The surface this nanobody covers is a largely nonpolar patch, with a glutamate at one edge, formed by a helix and the neighbouring strands and loops. It belongs to a rhodanese domain-containing protein from Streptosporangiales. Every structure and outcome described here is a computer prediction, not a measurement.

Target sequence: MTPGQARAVAEEFFNGVRPLTQALEVVVYGFKDGYVAWGREPGPEDPFTPPDIAGSGCIVIDGATGAIAIRPLLSPETVAAQWPG

Starting nanobody: QVQLQESGGGLVQPGGSLRLSCAASGSISYIFGTGWYRQAPGKQREQVATIFSVGITVYADSVKGRFTISRDNAKNTVYLQMNSLKPEDTAVYYCNALDLKGPFDYSESWGQGTQVTVSS

Co-folded model of the target and the binder:
Amino acid sequence: MTPGQARAVAEEFFNGVRPLTQALEVVVYGFKDGYVAWGREPGPEDPFTPPDIAGSGCIVIDGATGAIAIRPLLSPETVAAQWPG
Amino acid sequence: QVQLQESGGGLVQPGGSLRLSCAASGSISYIFGTGWYRQAPGKQREQVATIFSVGITVYADSVKGRFTISRDNAKNTVYLQMNSLKPEDTAVYYCNALDLKGPFDYSESWGQGTQVTVSS
Repeated sequence: MTPGQARAVAEEFFNGVRPLTQALEVVVYGFKDGYVAWGREPGPEDPFTPPDIAGSGCIVIDGATGAIAIRPLLSPETVAAQWPG
Repeated sequence: QVQLQESGGGLVQPGGSLRLSCAASGSISYIFGTGWYRQAPGKQREQVATIFSVGITVYADSVKGRFTISRDNAKNTVYLQMNSLKPEDTAVYYCNALDLKGPFDYSESWGQGTQVTVSS
């Protein structure tokens, strides 16, 4: 799976059922075995909104299989390091 | 709750072809992805092919060029066309689907499996 394919999959996961005016900014982090993706509210800067760790989560897309797993919203480095666990 | 039913398995000679079907029914919200997996006796279940709602497909290396996954949205059905079958393709084939009901509200469903046997 290419990074462009992973972005397209992640965009559909987070935004496929949302109105375009309420679309989240999808962030994709590549690692050895796949991709970590999460959504955040769009904006040039978010001065006082912490990362939404509760209630939102992130997804991991397995680069070899395309499998999707929901994980807690942690740093992408931490999520990737725990994969596939 | 999405319910999945596989069909199309059977006994085939090496080099033959089969087409598996995975029909989705029940309480469907938004099927984000559908995949085929297989498990041979004494082995772990492995991914074979996946198709996402956006049309992106992912294949296991062992089946690339021989198997094709496709989707018919009007019938809520995903197909696995299996060509150039080999004895090592012998397994129970399962489909699964990821149904997305809302933000982080999703369910994974599995079919009961269909046997594929490739033997002389």

Residues are numbered sequentially along each chain, not by an antibody scheme. Each design alters the incumbent, the best nanobody so far, in its binding loops (CDRs).

## Position 59

What comes of Y59P, which replaces a CDR2 tyrosine that only grazes the target's Ala64?

The design is about level by the score, so the incumbent stays. Pro59 also grazes Ala64, and the binder's Pro103 now meets target Phe13 and Phe14. The tyrosine ring seems to contribute little.

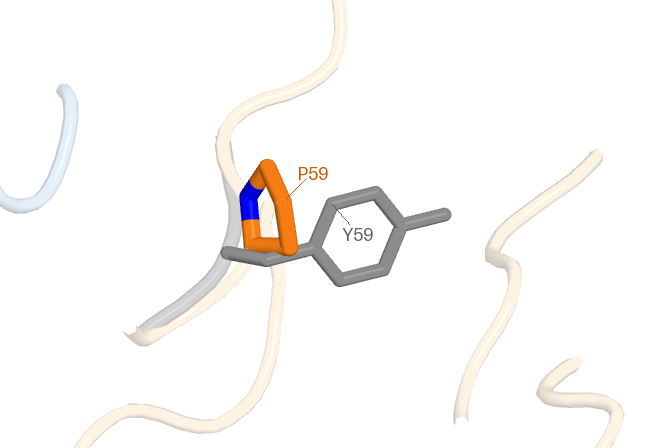
Y59P, with the old side chain gray and the new one orange; target residues, blue in close-ups, are too distant to be drawn here. Throughout, dashed lines are the polar contacts of just the one model drawn; the text goes by what most predictions agree on, which may be fewer bonds.

## Positions 58 and 100

Binder Val58 rests on target Thr65 and Gly66, and binder Leu100 on target Phe13. How do V58N and L100A fare together?

By the score, the pair is far inferior. No reliable pose emerges, so contacts cannot explain it. Losing nonpolar surface may matter, but the two effects cannot be separated here.

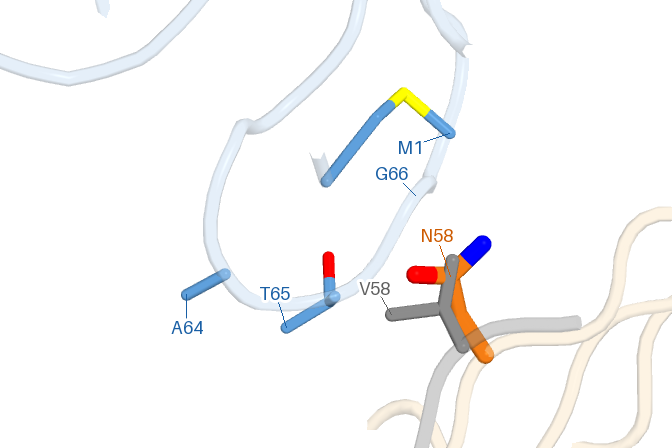
V58N with target Ala64, Thr65 and Gly66.

## Position 52

What happens when F52R replaces the CDR2 ring lying against target Val9, Gly66 and Ile68?

This design is far inferior by the score and cannot be placed on the target with confidence. A charged side chain probably sits poorly on so nonpolar a spot.

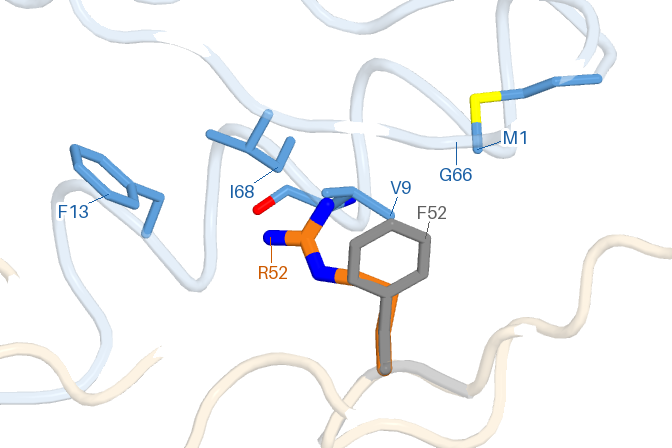
F52R, laid onto the earlier design's pose, with target Val9, Gly66 and Ile68.

## Position 104

In CDR3, Phe104 covers target Phe14, Ser56, Gly57 and Ile70. What does F104L do?

It is superior by the score and becomes the incumbent. Leu104 keeps those partners and adds target Phe13, while binder Val54 and Leu100 reach target Val9 and Val17, respectively. Leucine, still hydrophobic but smaller, may settle here better than a flat ring.

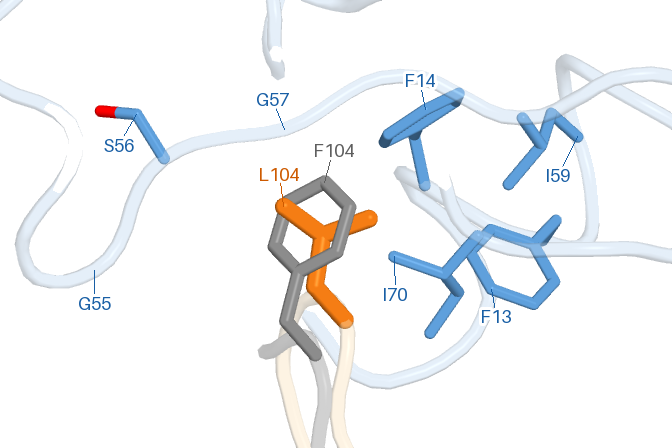
F104L with target Phe13, Phe14, Ser56, Gly57 and Ile70.

## Position 32

How does the same substitution fare in CDR1, where F32L replaces a ring touching target Val9, Glu12, Phe13 and Ile68?

It roughly ties by the score and is not kept. Leu32 retains only Glu12 and Phe13, CDR2 sheds contacts with target Val9 and Ile68, and binder Leu104 gains target Gly55. The contacts do not clearly explain why the losses cost so little.

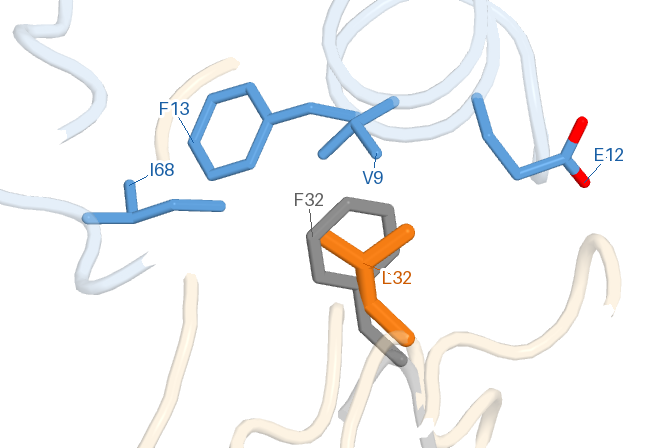
F32L with target Val9, Glu12, Phe13 and Ile68.

## Position 100

Leu100 of CDR3 now touches target Phe13 and Val17. What is the effect of L100F?

The result is far inferior by the score. Phe100 keeps Phe13 but loses Val17, while binder Val58 picks up target Gly66. The rigid ring may fit less well, though such modest shifts hardly explain so large a drop.

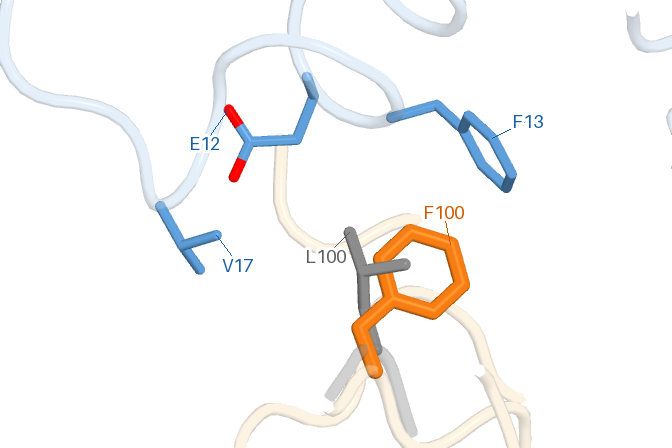
L100F with target Glu12, Phe13 and Val17.

## Position 58

What does V58N do alone, replacing a CDR2 valine that leans on target Thr65 in the incumbent?

Even alone it is far inferior by the score. Asn58 touches Thr65 and Gly66, binder Ser53 gains a hydrogen bond to target Glu12, and binder Val54 leaves target Val9. The amide probably gives up water without finding a hydrogen-bond partner on the target.

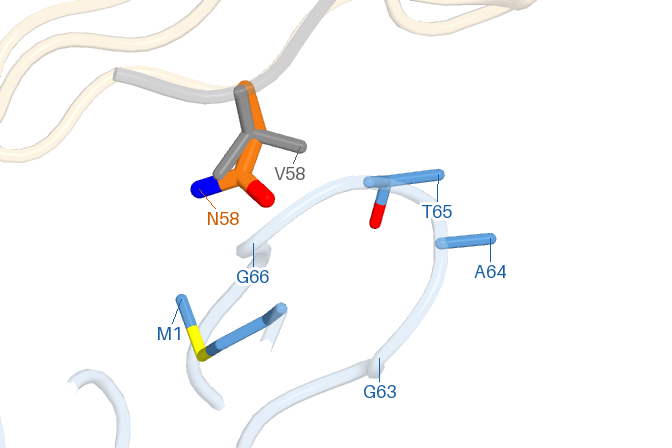
V58N with target Ala64, Thr65 and Gly66.

## Positions 30 and 54

Binder Tyr30 hydrogen-bonds to target Glu12 and lies against it and Val17, while binder Val54 touches target Val9 and Glu12. What follows from Y30D with V54A?

The combination is inferior by the score. Asp30 puts a negative charge near Glu12 and Ala54 makes no lasting contact, although binder Ser53 gains a hydrogen bond to Glu12. Repulsion, lost packing or both could be responsible.

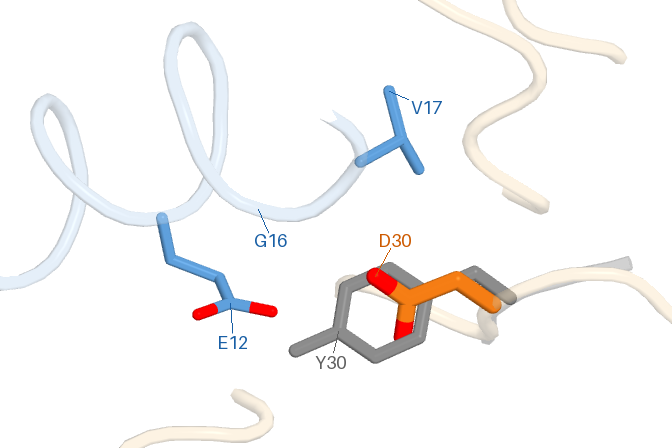
Y30D with target Glu12, Gly16 and Val17.

## Position 50

Thr50 of CDR2 hydrogen-bonds to the backbone of target Thr65. How does T50Q compare?

By the score, glutamine is inferior. It only brushes Thr65, and the bond is gone. The longer side chain presumably carries its polar group away from where threonine holds its hydroxyl.

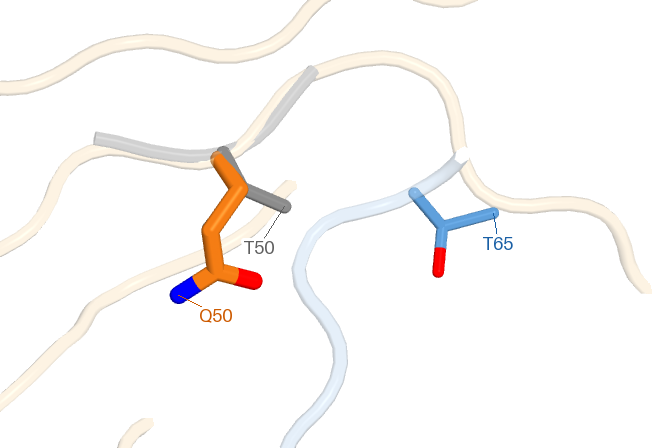
T50Q with target Thr65.

## Position 104

What about L104A, at the binder leucine that touches target Phe13, Phe14, Ser56, Gly57 and Ile70?

The design is inferior to the incumbent by the score. Ala104 makes only faint contact with Phe13 and Ser56, suggesting that a methyl group is too small to fill this site.

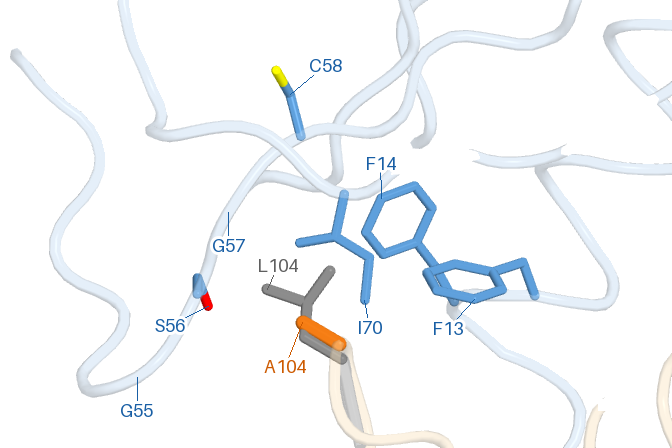
L104A with target Phe13, Phe14, Ser56 and Ile70.

## Positions 52 and 59

Binder Phe52 lies against target Val9, Gly66 and Ile68, and binder Tyr59 skims target Ala64. How does F52V with Y59P turn out?

Together they are far inferior by the score. Val52 scarcely reaches the ring's partners, and Pro59 has no stable contact. Binder Ser53 and Val58 gain target Glu12 and Gly66, respectively, while binder Leu100 loses target Val17. A gap left by the ring is a plausible cause, but proline may contribute.

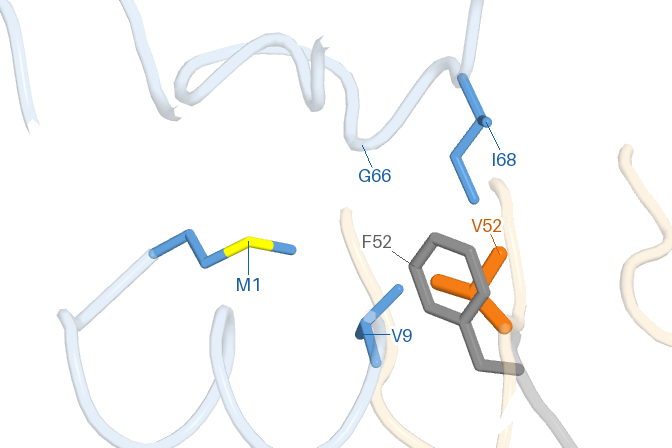
F52V with target Val9, Gly66 and Ile68.

## Position 32

What if F32Y adds a hydroxyl to the binder ring that contacts target Val9, Glu12, Phe13 and Ile68?

Tyrosine proves far inferior by the score. It keeps those partners and hydrogen-bonds to the Val9 backbone, but the binder's framework Gln47 loses its bond to the target's Thr65 backbone. Binder Phe52 and Val54 also lose Ile68 and Val9, respectively. Making room for the hydroxyl may shift the nanobody at its neighbours' expense.

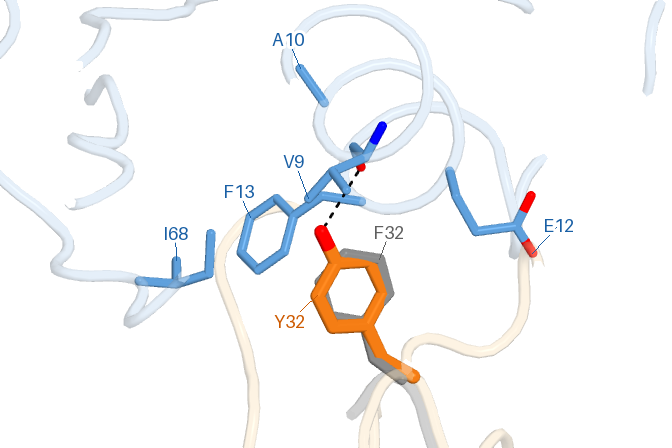
F32Y with target Val9, Glu12, Phe13 and Ile68.

## Position 106

Tyr106 of CDR3 rests on target Ile70. Where does Y106V lead?

It yields a new incumbent, superior by the score. Val106 holds Ile70 and also meets target Phe13. A compact hydrophobic side chain seems to fit between them better than an aromatic ring.

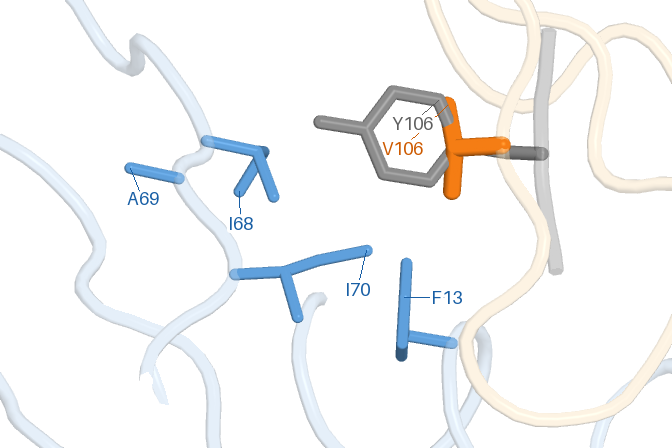
Y106V with target Phe13, Ile68 and Ile70.

## Position 52

How does F52V fare by itself, removing the binder ring from target Val9, Gly66 and Ile68?

By the score it is inferior. Val52 keeps only Val9, which binder Val54 and Ile56 both lose, and binder Tyr30 parts from target Val17. The ring apparently spans this patch and helps seat its neighbours.

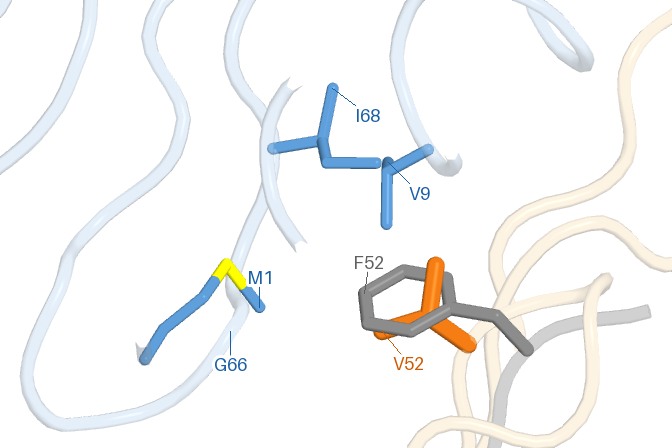
F52V with target Met1, Val9, Gly66 and Ile68.

## Positions 30 and 104

Binder Tyr30 hydrogen-bonds to target Glu12 and touches Val17, while binder Leu104 contacts target Phe13, Phe14, Ser56, Gly57 and Ile70. What do Y30H and L104I bring?

They give a design that is far inferior by the score. His30 preserves tyrosine's contacts, but Ile104 keeps only the phenylalanines. Binder Val106 loses Phe13, and binder Pro103 gains target Arg18. Isoleucine's branching near the backbone may spoil the fit, though neither change is tested alone.

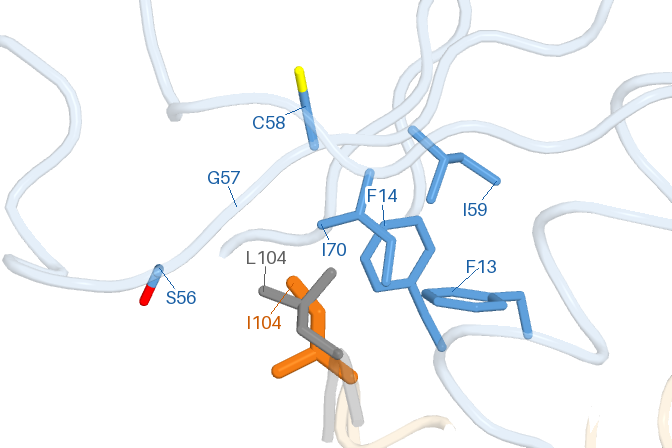
L104I with target Phe13, Phe14, Ser56, Gly57 and Ile70.

## Position 52

What does F52Y do to the binder ring set against target Val9, Gly66 and Ile68?

The change is inferior by the score. Tyr52 keeps those contacts, adds target Met1 and hydrogen-bonds to the Gly66 backbone, while binder Leu98 loses Ile68. The contacts alone do not explain this; burying the hydroxyl may cost more than its bond returns.

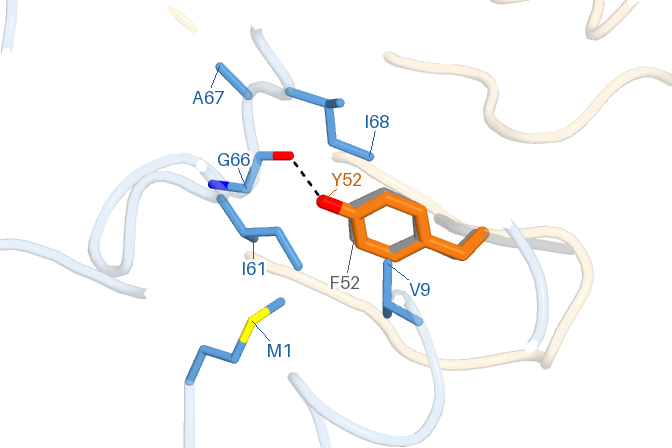
F52Y with target Met1, Val9, Gly66 and Ile68.

## Positions 56 and 103

Ile56 of CDR2 touches target Gln5 and Val9, while Pro103 of CDR3 just grazes target Arg18. How do I56V and P103F perform together?

Superior by the score, this design takes over as incumbent. Val56 keeps isoleucine's partners, and Phe103 lies against target Phe14 and Gly55. The added aromatic packing may help, but neither change can be credited alone.

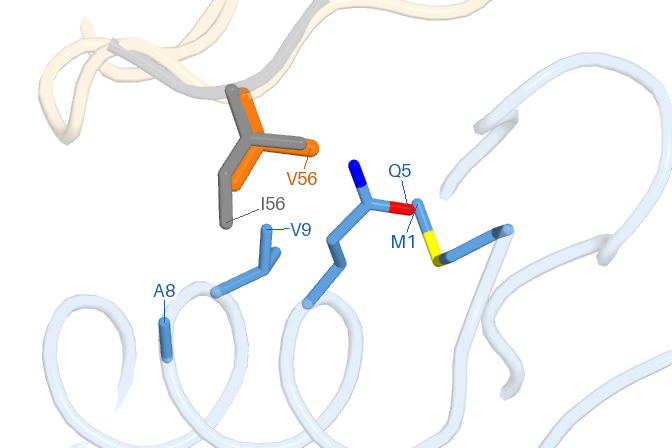
I56V with target Gln5, Ala8 and Val9.

## Position 106

Binder Val106 touches target Phe13 and Ile70. What results from V106W?

Tryptophan is far inferior by the score. It touches the same residues, while binder Ser53 and the backbone of binder Val54 gain hydrogen bonds to target Glu12. These contacts do not account for the drop, though the bulky ring may strain CDR3.

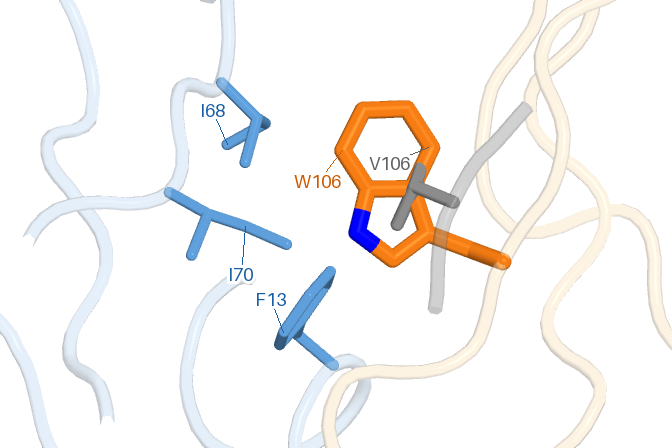
V106W with target Phe13, Ile68 and Ile70.

## What the target wants

The best design carries I56V, P103F, F104L and Y106V. It is far superior to the start by the score, and its interface is predicted with confidence.

Final nanobody: QVQLQESGGGLVQPGGSLRLSCAASGSISYIFGTGWYRQAPGKQREQVATIFSVGVTVYADSVKGRFTISRDNAKNTVYLQMNSLKPEDTAVYYCNALDLKGFLDVSESWGQGTQVTVSS

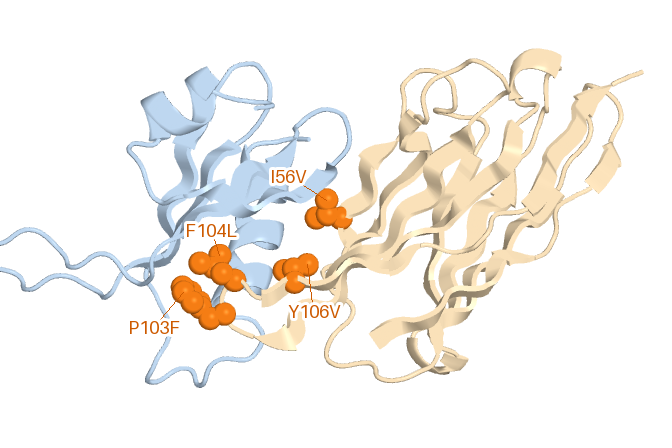
The final complex, with the target pale blue, the binder pale orange and side chains that differ from the start as orange spheres.

The predictions favor closely fitted nonpolar side chains over the target's Val9, Phe13, Phe14, Ile68 and Ile70. On the binder, that means phenylalanine at 52, phenylalanine or leucine at 32, leucine at 100 and 104, and valine at 58 and 106. Val56 and Phe103 are favored as a pair. Around this core, the best design keeps hydrogen bonds from binder Tyr30 to target Glu12, and from binder Gln47 and Thr50 to the target's Thr65 backbone.

The predictions disfavor added polarity in the binder's packed positions: a hydroxyl on the rings at 32 or 52, arginine at 52, or asparagine at 58. They also disfavor large rings at 100 and 106, small side chains at 52 and 104, and glutamine at 50. An acid near target Glu12 and isoleucine at binder position 104 are suspect, though each appears only alongside another change. On this surface, fit appears to count for more than extra hydrogen bonds.